The target is a DUF1833 domain-containing protein from Microbacterium.

Target sequence: MSDTSFIYQVNGSGFANLIRTPSSYEANIRRLVFLLREPDRSTLSLMPLTDGRTIHDVTFDTLPTTFLQAAGTATAMTVELRRVDEDGEERLYTLGHAGSRAETPDVRIEFFGGTRSTLVYPPEVFDVEEAGDIFVHYFHTLTVPEQYTLREFALA

Starting nanobody: QVQLVETGGGLVQAGGSLRLSCAASGSIRFTYAMGWFRQAPGKEREFVATIIGGSSNIYYADSVKGRFTISRDNGKNMVYLQMHSLKPEDTAIYYCAAEQDLFIRSLDDFDYWGQGTQVTVSS

The two are predicted to dock like this:
Amino acid sequence: MSDTSFIYQVNGSGFANLIRTPSSYEANIRRLVFLLREPDRSTLSLMPLTDGRTIHDVTFDTLPTTFLQAAGTATAMTVELRRVDEDGEERLYTLGHAGSRAETPDVRIEFFGGTRSTLVYPPEVFDVEEAGDIFVHYFHTLTVPEQYTLREFALA
Amino acid sequence: QVQLVETGGGLVQAGGSLRLSCAASGSIRFTYAMGWFRQAPGKEREFVATIIGGSSNIYYADSVKGRFTISRDNGKNMVYLQMHSLKPEDTAIYYCAAEQDLFIRSLDDFDYWGQGTQVTVSS
């Protein structure tokens, strides 16, 4: 739909509208992902708003139920997808590359200055360039590329 | 700067009801998650209830399931805890907590906390 806009959040800050840079939306998205190289900018969330909505229309009734997000550093970050599945449930998934995995995840990805972290499998670690490609794909399609595995993250 | 203010605490007889309210204000556009915690004298602070997002992810401590209900007010940064069938064991200072970040990894991942409101349940 041509009336889909996006908002984003960096490192837990307030939300902002995604705008076009002089070169493109894609360049701005890659710039946002690249900010994770900075110690005080360790997360990015990107959320679509449909039906002509903008950040000014976001309320508790319209809190994001779908988004793509990343946490970590430019050389080692997670990429996570929240979506509404066919059964109507909102689920959060950790993206990963195909491949063998140990019984439990053992790669610790830290963010917010180490005050929070998540454990992932080695194939679930991305660098800034690949994460940027995934975010650009999400911007255009509202999906992630099909070659990536999706592992459900659940709160304990 | 973010401020959380709890109201609605007080003294109530066992079996009674109270409704706690919490408002978030300051430099926060909205709260992605809000929760209630409590601390009884001589005990560690414990989780009571959390609501994440609009309404799809609600979690309760086992000790309060079926008696307490967490809810949010539409269009406001407010959360409520409706407490029924109160017991003397529910006596505690109740703390509101809020989080604006989408990266919630546990039920106690909250950056912002209120000063608390006393709930006392007499037998």

Binding has not been measured, so every structure and outcome here is a computed prediction.

## Round 1

With F103A/D109N/F110Y, predicted affinity decreases sharply. In the parent sequence, CDR3's Phe103 lies against the target's Thr43, Gln69, Ala70, Ala71 and Phe111. Binder Asp109 forms a salt bridge with target Arg116, which Phe110 only grazes. The variant cannot be placed reliably. Losing the ring at 103 and the charge at 109 could both hurt, but their effects can't be separated.

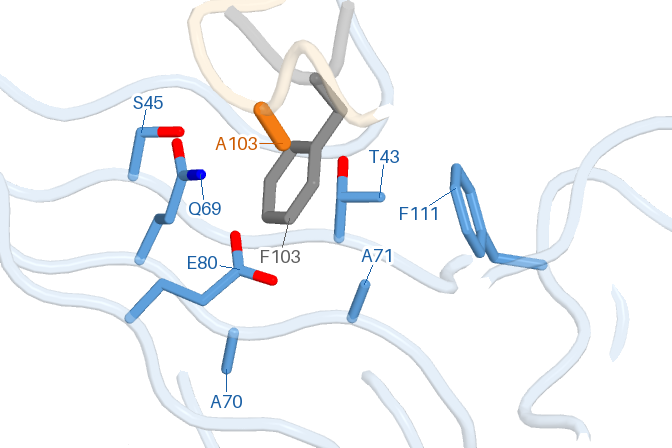
F103A, with the old side chain gray, the new one orange and target residues, including Thr43, Gln69 and Phe111, blue. Throughout, dashed lines are the polar contacts of just the one model drawn; some don't hold up in repeat predictions, and the text doesn't count them.

## Round 2

L102G/F103N is far less likely to bind, by the model. Binder Leu102 normally rests on target Met47 and Phe67. Glycine has no side chain and asparagine is small and polar, so the swaps probably strip CDR3 of its hydrophobic grip. No convincing complex emerges.

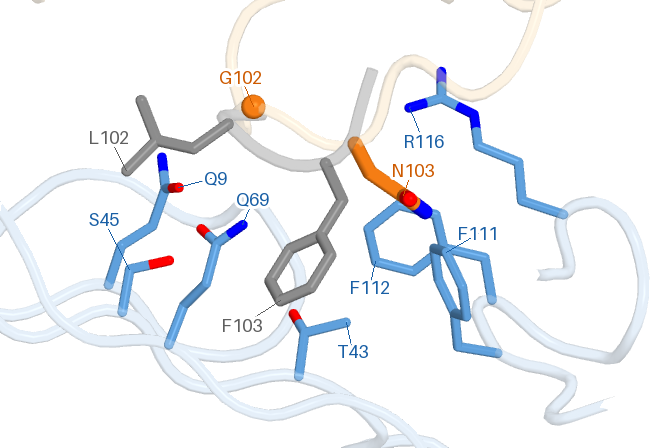
L102G/F103N overlaid on the parent's pose, near target Gln9, Thr43, Gln69 and Phe111.

## Round 3

The modelled interaction gets weaker with D101N/R105L/D109N. In the parent, Asp101 hydrogen-bonds to the backbone of target Gly12, while Arg105 and Asp109 form salt bridges with target Glu80 and Arg116. Every swap removes a charge, which may explain the drop, although the variant's placement is uncertain.

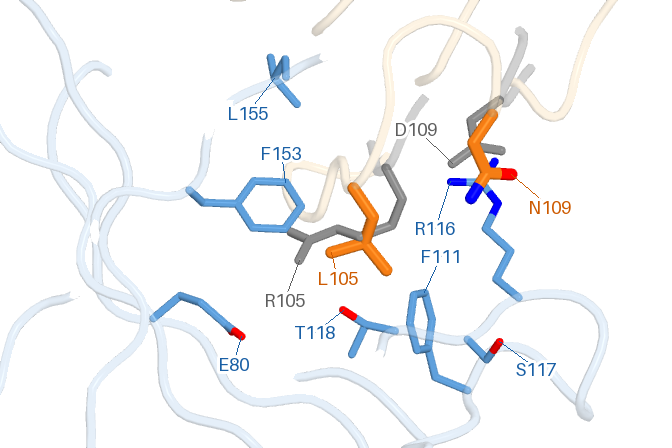
R105L and D109N beside target Glu80, Arg116 and Phe153.

## Round 4

F103Y increases predicted affinity greatly and becomes the parent sequence. The ring stays against target Thr43, Gln69, Ala71 and Phe111, and the new hydroxyl hydrogen-bonds to target Thr78 and Glu80. Tyrosine seems to suit these strands because they offer polar partners right beside the surface the ring covers. Elsewhere, binder Asp101 gains a hydrogen bond to target Thr43, and Gly54 a backbone one to target Phe60.

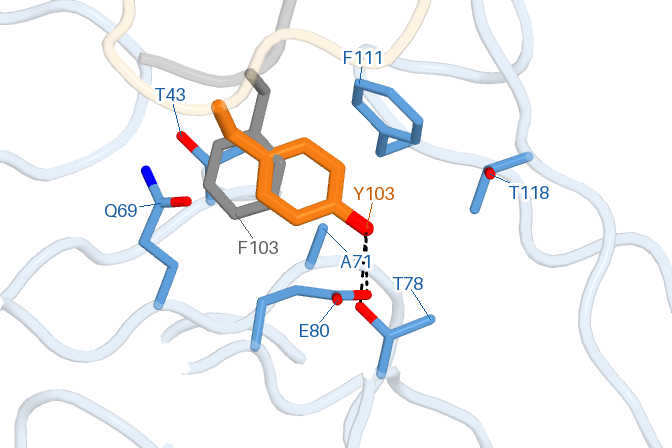
F103Y among target Gln69, Thr78, Glu80 and Phe111.

## Round 5

F30P/Y32I/Y59F makes the modelled interaction much weaker. In CDR1, Phe30 covers target Phe15, Thr59, Phe60 and Leu63, whereas proline reaches only Phe60. Binder residues 32 and 59 also loosen their hold on target Leu63 and Leu155, respectively. Thinner hydrophobic packing on these loops is the likely cost.

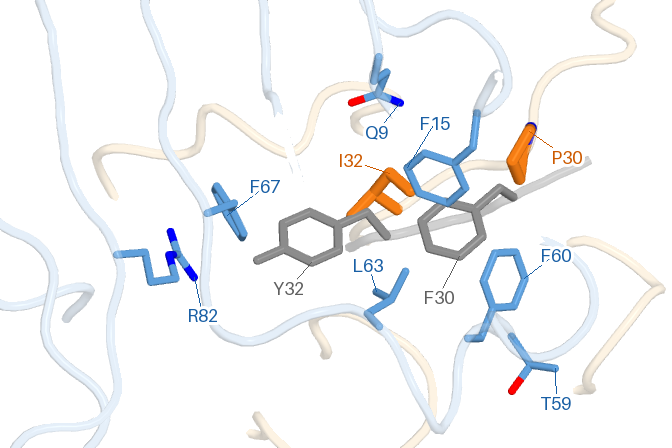
F30P and Y32I near target Phe15, Phe60 and Leu63.

## Round 6

Predicted affinity is essentially unchanged by G53R, and the swap is dropped. Where glycine hardly reaches the target, this CDR2 arginine meets target Leu63 and forms a salt bridge with Glu90. Binder Gly54 loses its backbone bond to target Phe60, however, perhaps cancelling the gain.

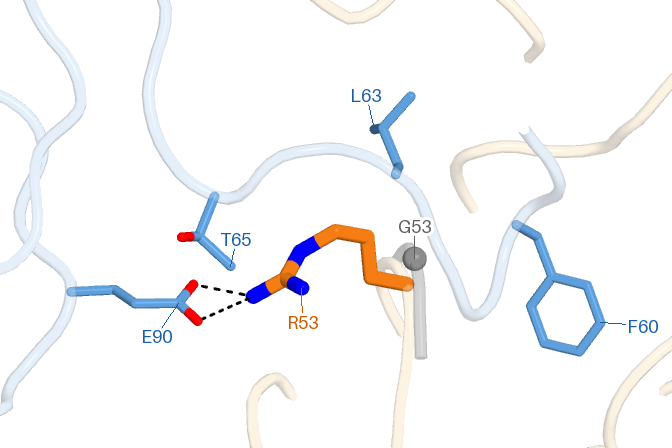
G53R with target Phe60, Leu63 and Glu90.

## Round 7

By the model, R105Y/S106D/F110W is much less likely to bind. The parent's Arg105 pairs with target Glu80 and hydrogen-bonds to Thr94 and Thr118, while binder residues 106 and 110 are peripheral. Removing a positive charge and adding a negative one may sit badly near that glutamate, but there is no dependable structure to check.

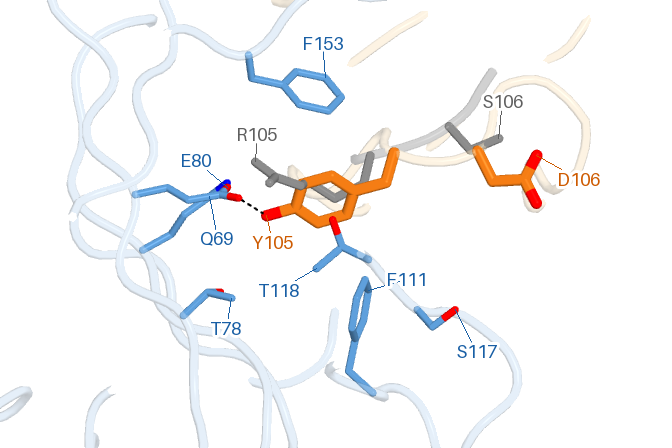
R105Y and S106D near target Glu80, Thr118 and Phe153.

## Round 8

G54W/D101N/S106T decreases predicted affinity. The tryptophan adds contacts with target Leu63, Pro64, Thr65 and Glu90, and binder Thr106 stays marginal. Meanwhile, binder residues 101, 102 and 103 lose hydrogen bonds to target Gly12, Gln69 and Glu80, respectively. Extra surface in CDR2 apparently doesn't repay a disturbed CDR3.

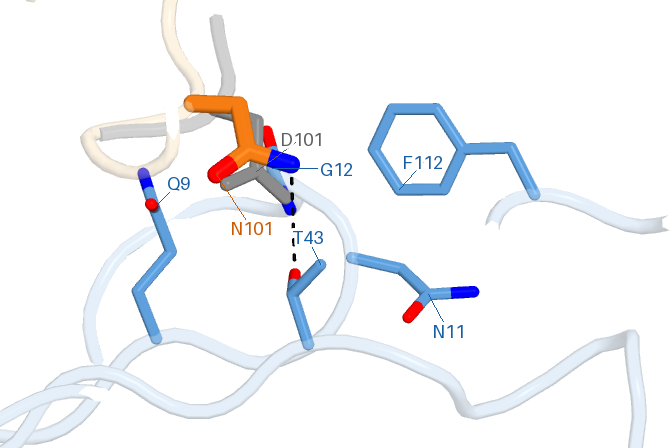
D101N beside target Gly12, Thr43 and Phe112.

## Round 9

With Y103E alone, the modelled interaction gets far weaker. Glutamate gives up the ring that lies on target Gln69 and Phe111 and would bring a negative charge close to target Glu80. Either could explain why the model finds no clear way to seat this variant.

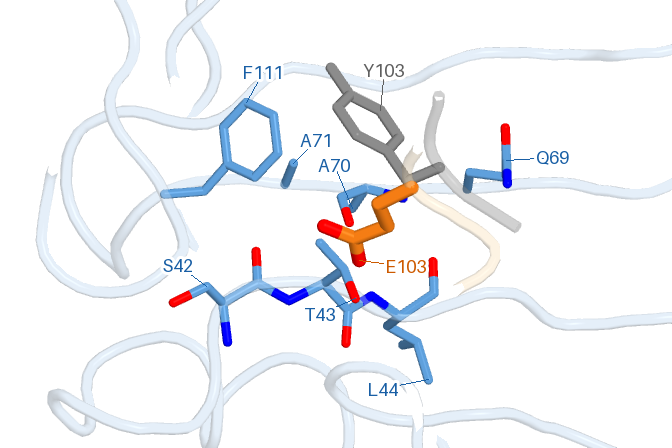
Y103E superimposed on the parent's pose, with target Thr43, Gln69 and Phe111.

## Round 10

G53R/L102V/R105H is more likely to bind, by the model, and all three swaps carry forward. Arg53 again pairs with target Glu90. Val102 keeps target Met47 and Phe67 but lets go of Phe15 and Ser45. His105 replaces the salt bridge to target Glu80 with a hydrogen bond and still meets Thr118 and Phe153. G53R was neutral alone, so the gain presumably involves the CDR3 swaps, though the contacts don't show how.

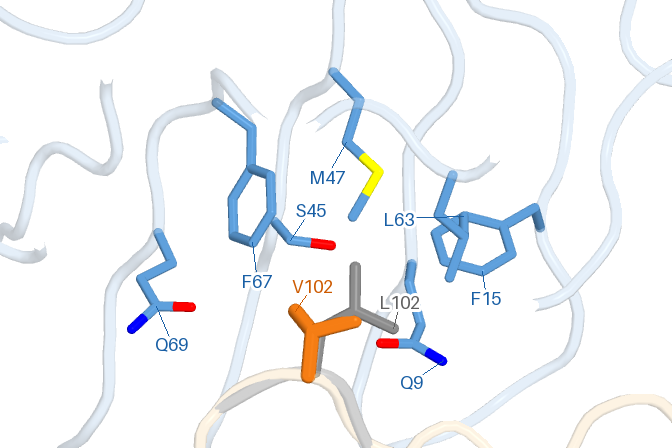
L102V against target Phe15, Met47 and Phe67.

## Round 11

I52L/D111S leaves the modelled interaction about as strong, so the parent sequence stays. Leu52 sits more snugly on target Leu155 than isoleucine does, and binder Ser111 trades a salt bridge with target Arg116 for a hydrogen bond. That charge looks dispensable, possibly because other CDR3 acids lie near the same arginine.

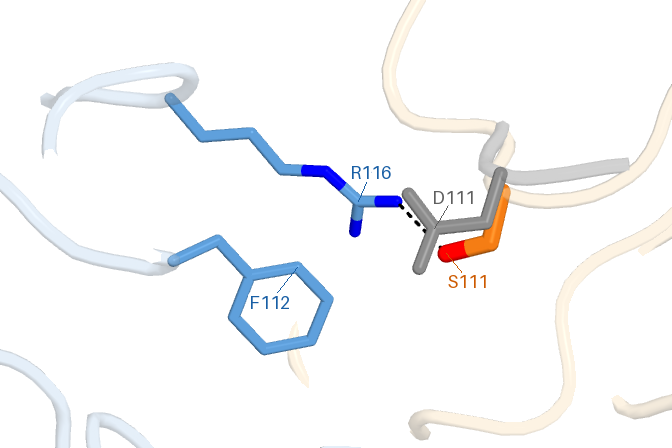
D111S near target Phe112 and Arg116.

## Round 12

G54S/Y59M has no clear effect on predicted affinity and is not kept. Serine, like glycine, only skims target Phe60 and Asp61. Methionine takes over tyrosine's contact with target Leu155, suggesting that a ring isn't essential there.

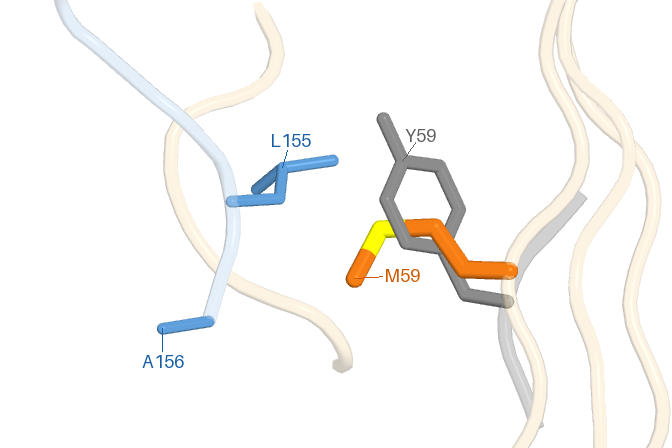
Y59M beside target Leu155 and Ala156.

## Round 13

Predicted affinity decreases with D101R/F110L. Binder Arg101 loses aspartate's hydrogen bonds to target Gly12 and Thr43 and puts a positive charge near target Arg116. Binder residue 110 makes little contact either way, so the charge reversal is the likelier cause.

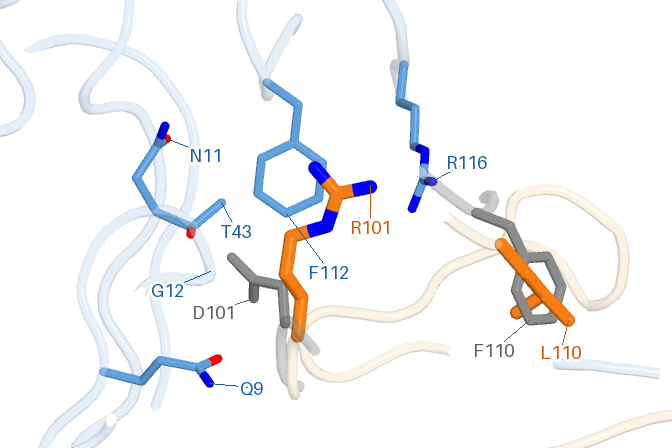
D101R/F110L with target Gly12, Thr43 and Arg116.

## Round 14

Q100S is about as likely to bind as the parent, by the model, and is left behind. Serine adds a hydrogen bond to the backbone of target Gly12, to no evident benefit. The existing bond to target Gln9 uses the binder's backbone, which may explain the tolerance.

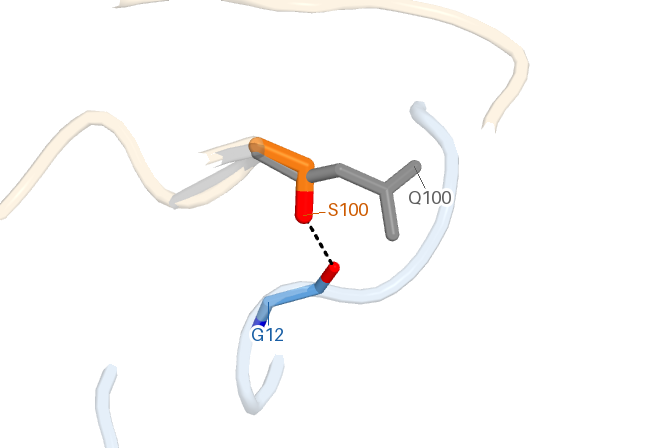
Q100S next to target Gly12.

## Round 15

Y103H/H105V weakens the modelled interaction considerably. His103 keeps much of tyrosine's packing and hydrogen-bonds to target Glu80, but no longer to Thr78. Val105 still touches target Thr118 and Phe153, yet its side chain cannot hydrogen-bond to Glu80 or Thr118. Packing alone seems insufficient on this polar patch.

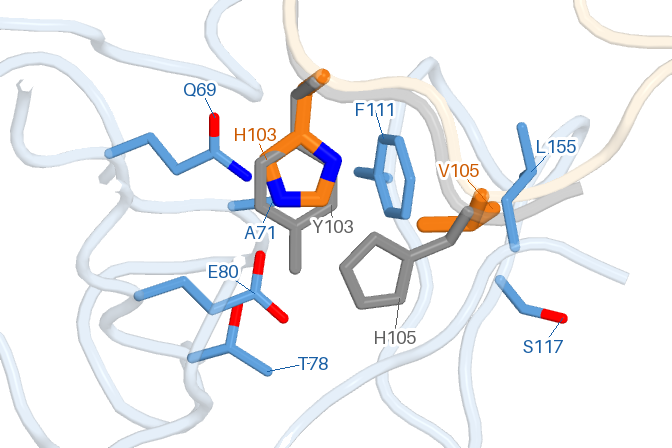
Y103H/H105V near target Thr78, Glu80 and Phe111.

## Round 16

With F30V/D111S, the modelled interaction gets stronger, giving a new parent sequence. Val30 keeps target Phe15 and Thr59 and exchanges Val58 for Phe60 and Leu63. Binder Ser111 again hydrogen-bonds to target Arg116. Since D111S was part of a neutral pair earlier, the compact valine may be responsible, but it is never tested alone.

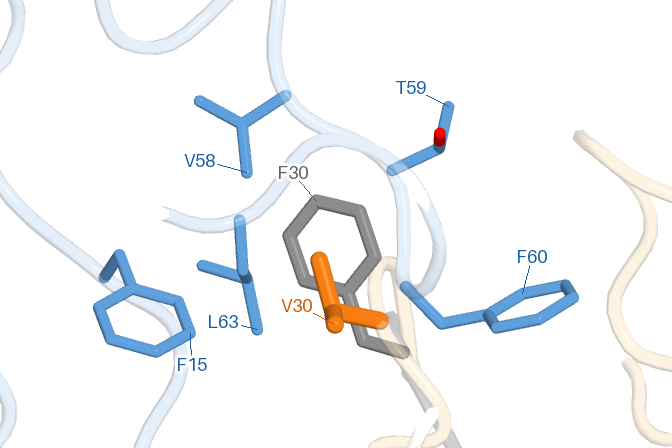
F30V among target Phe15, Thr59, Phe60 and Leu63.

## Round 17

T31E/I104P/L107Y brings a large decrease in predicted affinity. The parent's Ile104 and Leu107 both lean on target Leu155, while its Thr31 only brushes target Phe60. Proline could distort CDR3 beside Tyr103, and tyrosine could crowd the target's C-terminus, but without a trustworthy pose these remain guesses.

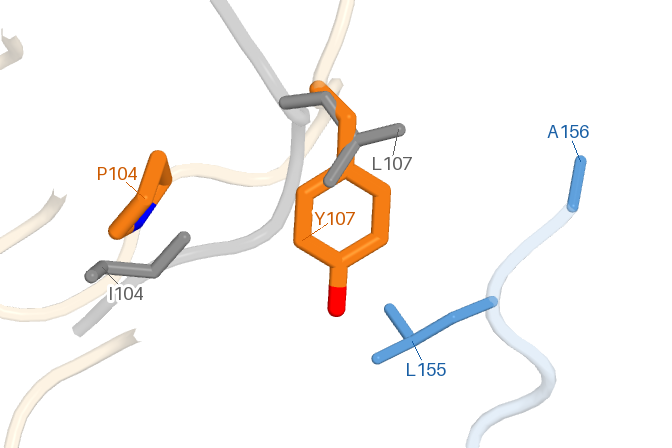
I104P and L107Y by target Leu155 and Ala156.

## What the predictions favor

The best design carries F30V/G53R/L102V/F103Y/R105H/D111S. Its interface is confidently modelled, and its predicted affinity is far above the starting nanobody's.

Final sequence: QVQLVETGGGLVQAGGSLRLSCAASGSIRVTYAMGWFRQAPGKEREFVATIIRGSSNIYYADSVKGRFTISRDNGKNMVYLQMHSLKPEDTAIYYCAAEQDVYIHSLDDFSYWGQGTQVTVSS

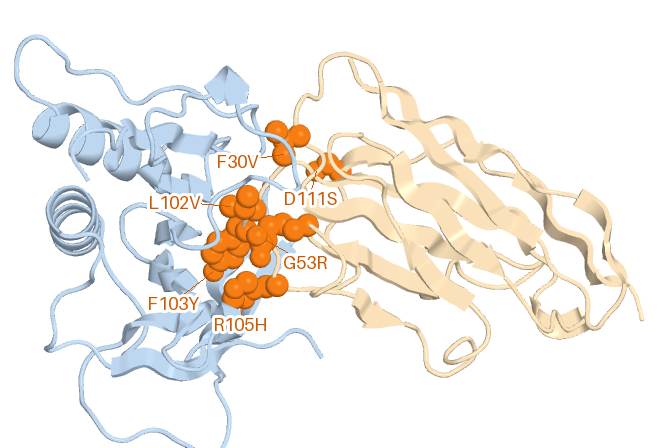
The final complex, with the target pale blue, the binder pale orange and side chains changed from the start as orange spheres.

The predictions favor an interface carried by CDR3. The clearest preference is tyrosine at binder position 103, combining a ring for the target's strands with a hydroxyl for its Thr78. Evidence for its neighbors comes from combined swaps. It points to aspartate at 101 for target Gly12 and Thr43, an aliphatic residue at 102 for target Met47 and Phe67, and histidine or arginine at 105 for target Glu80.

Around that core, the favored designs keep valine or phenylalanine at 30 against the target's hydrophobic loops, aliphatic residues at 104 and 107 against its Leu155, and acids at 99 and 109 near its Arg116. Binder positions 53, 100 and 111 look more forgiving.

The model disfavors losing the ring at 103, and variants with a positive charge at 101, glycine at 102, or proline at 30 or 104 also fare poorly. Added contacts at the edge don't reliably raise predicted affinity, especially when CDR3 loses hydrogen bonds in exchange.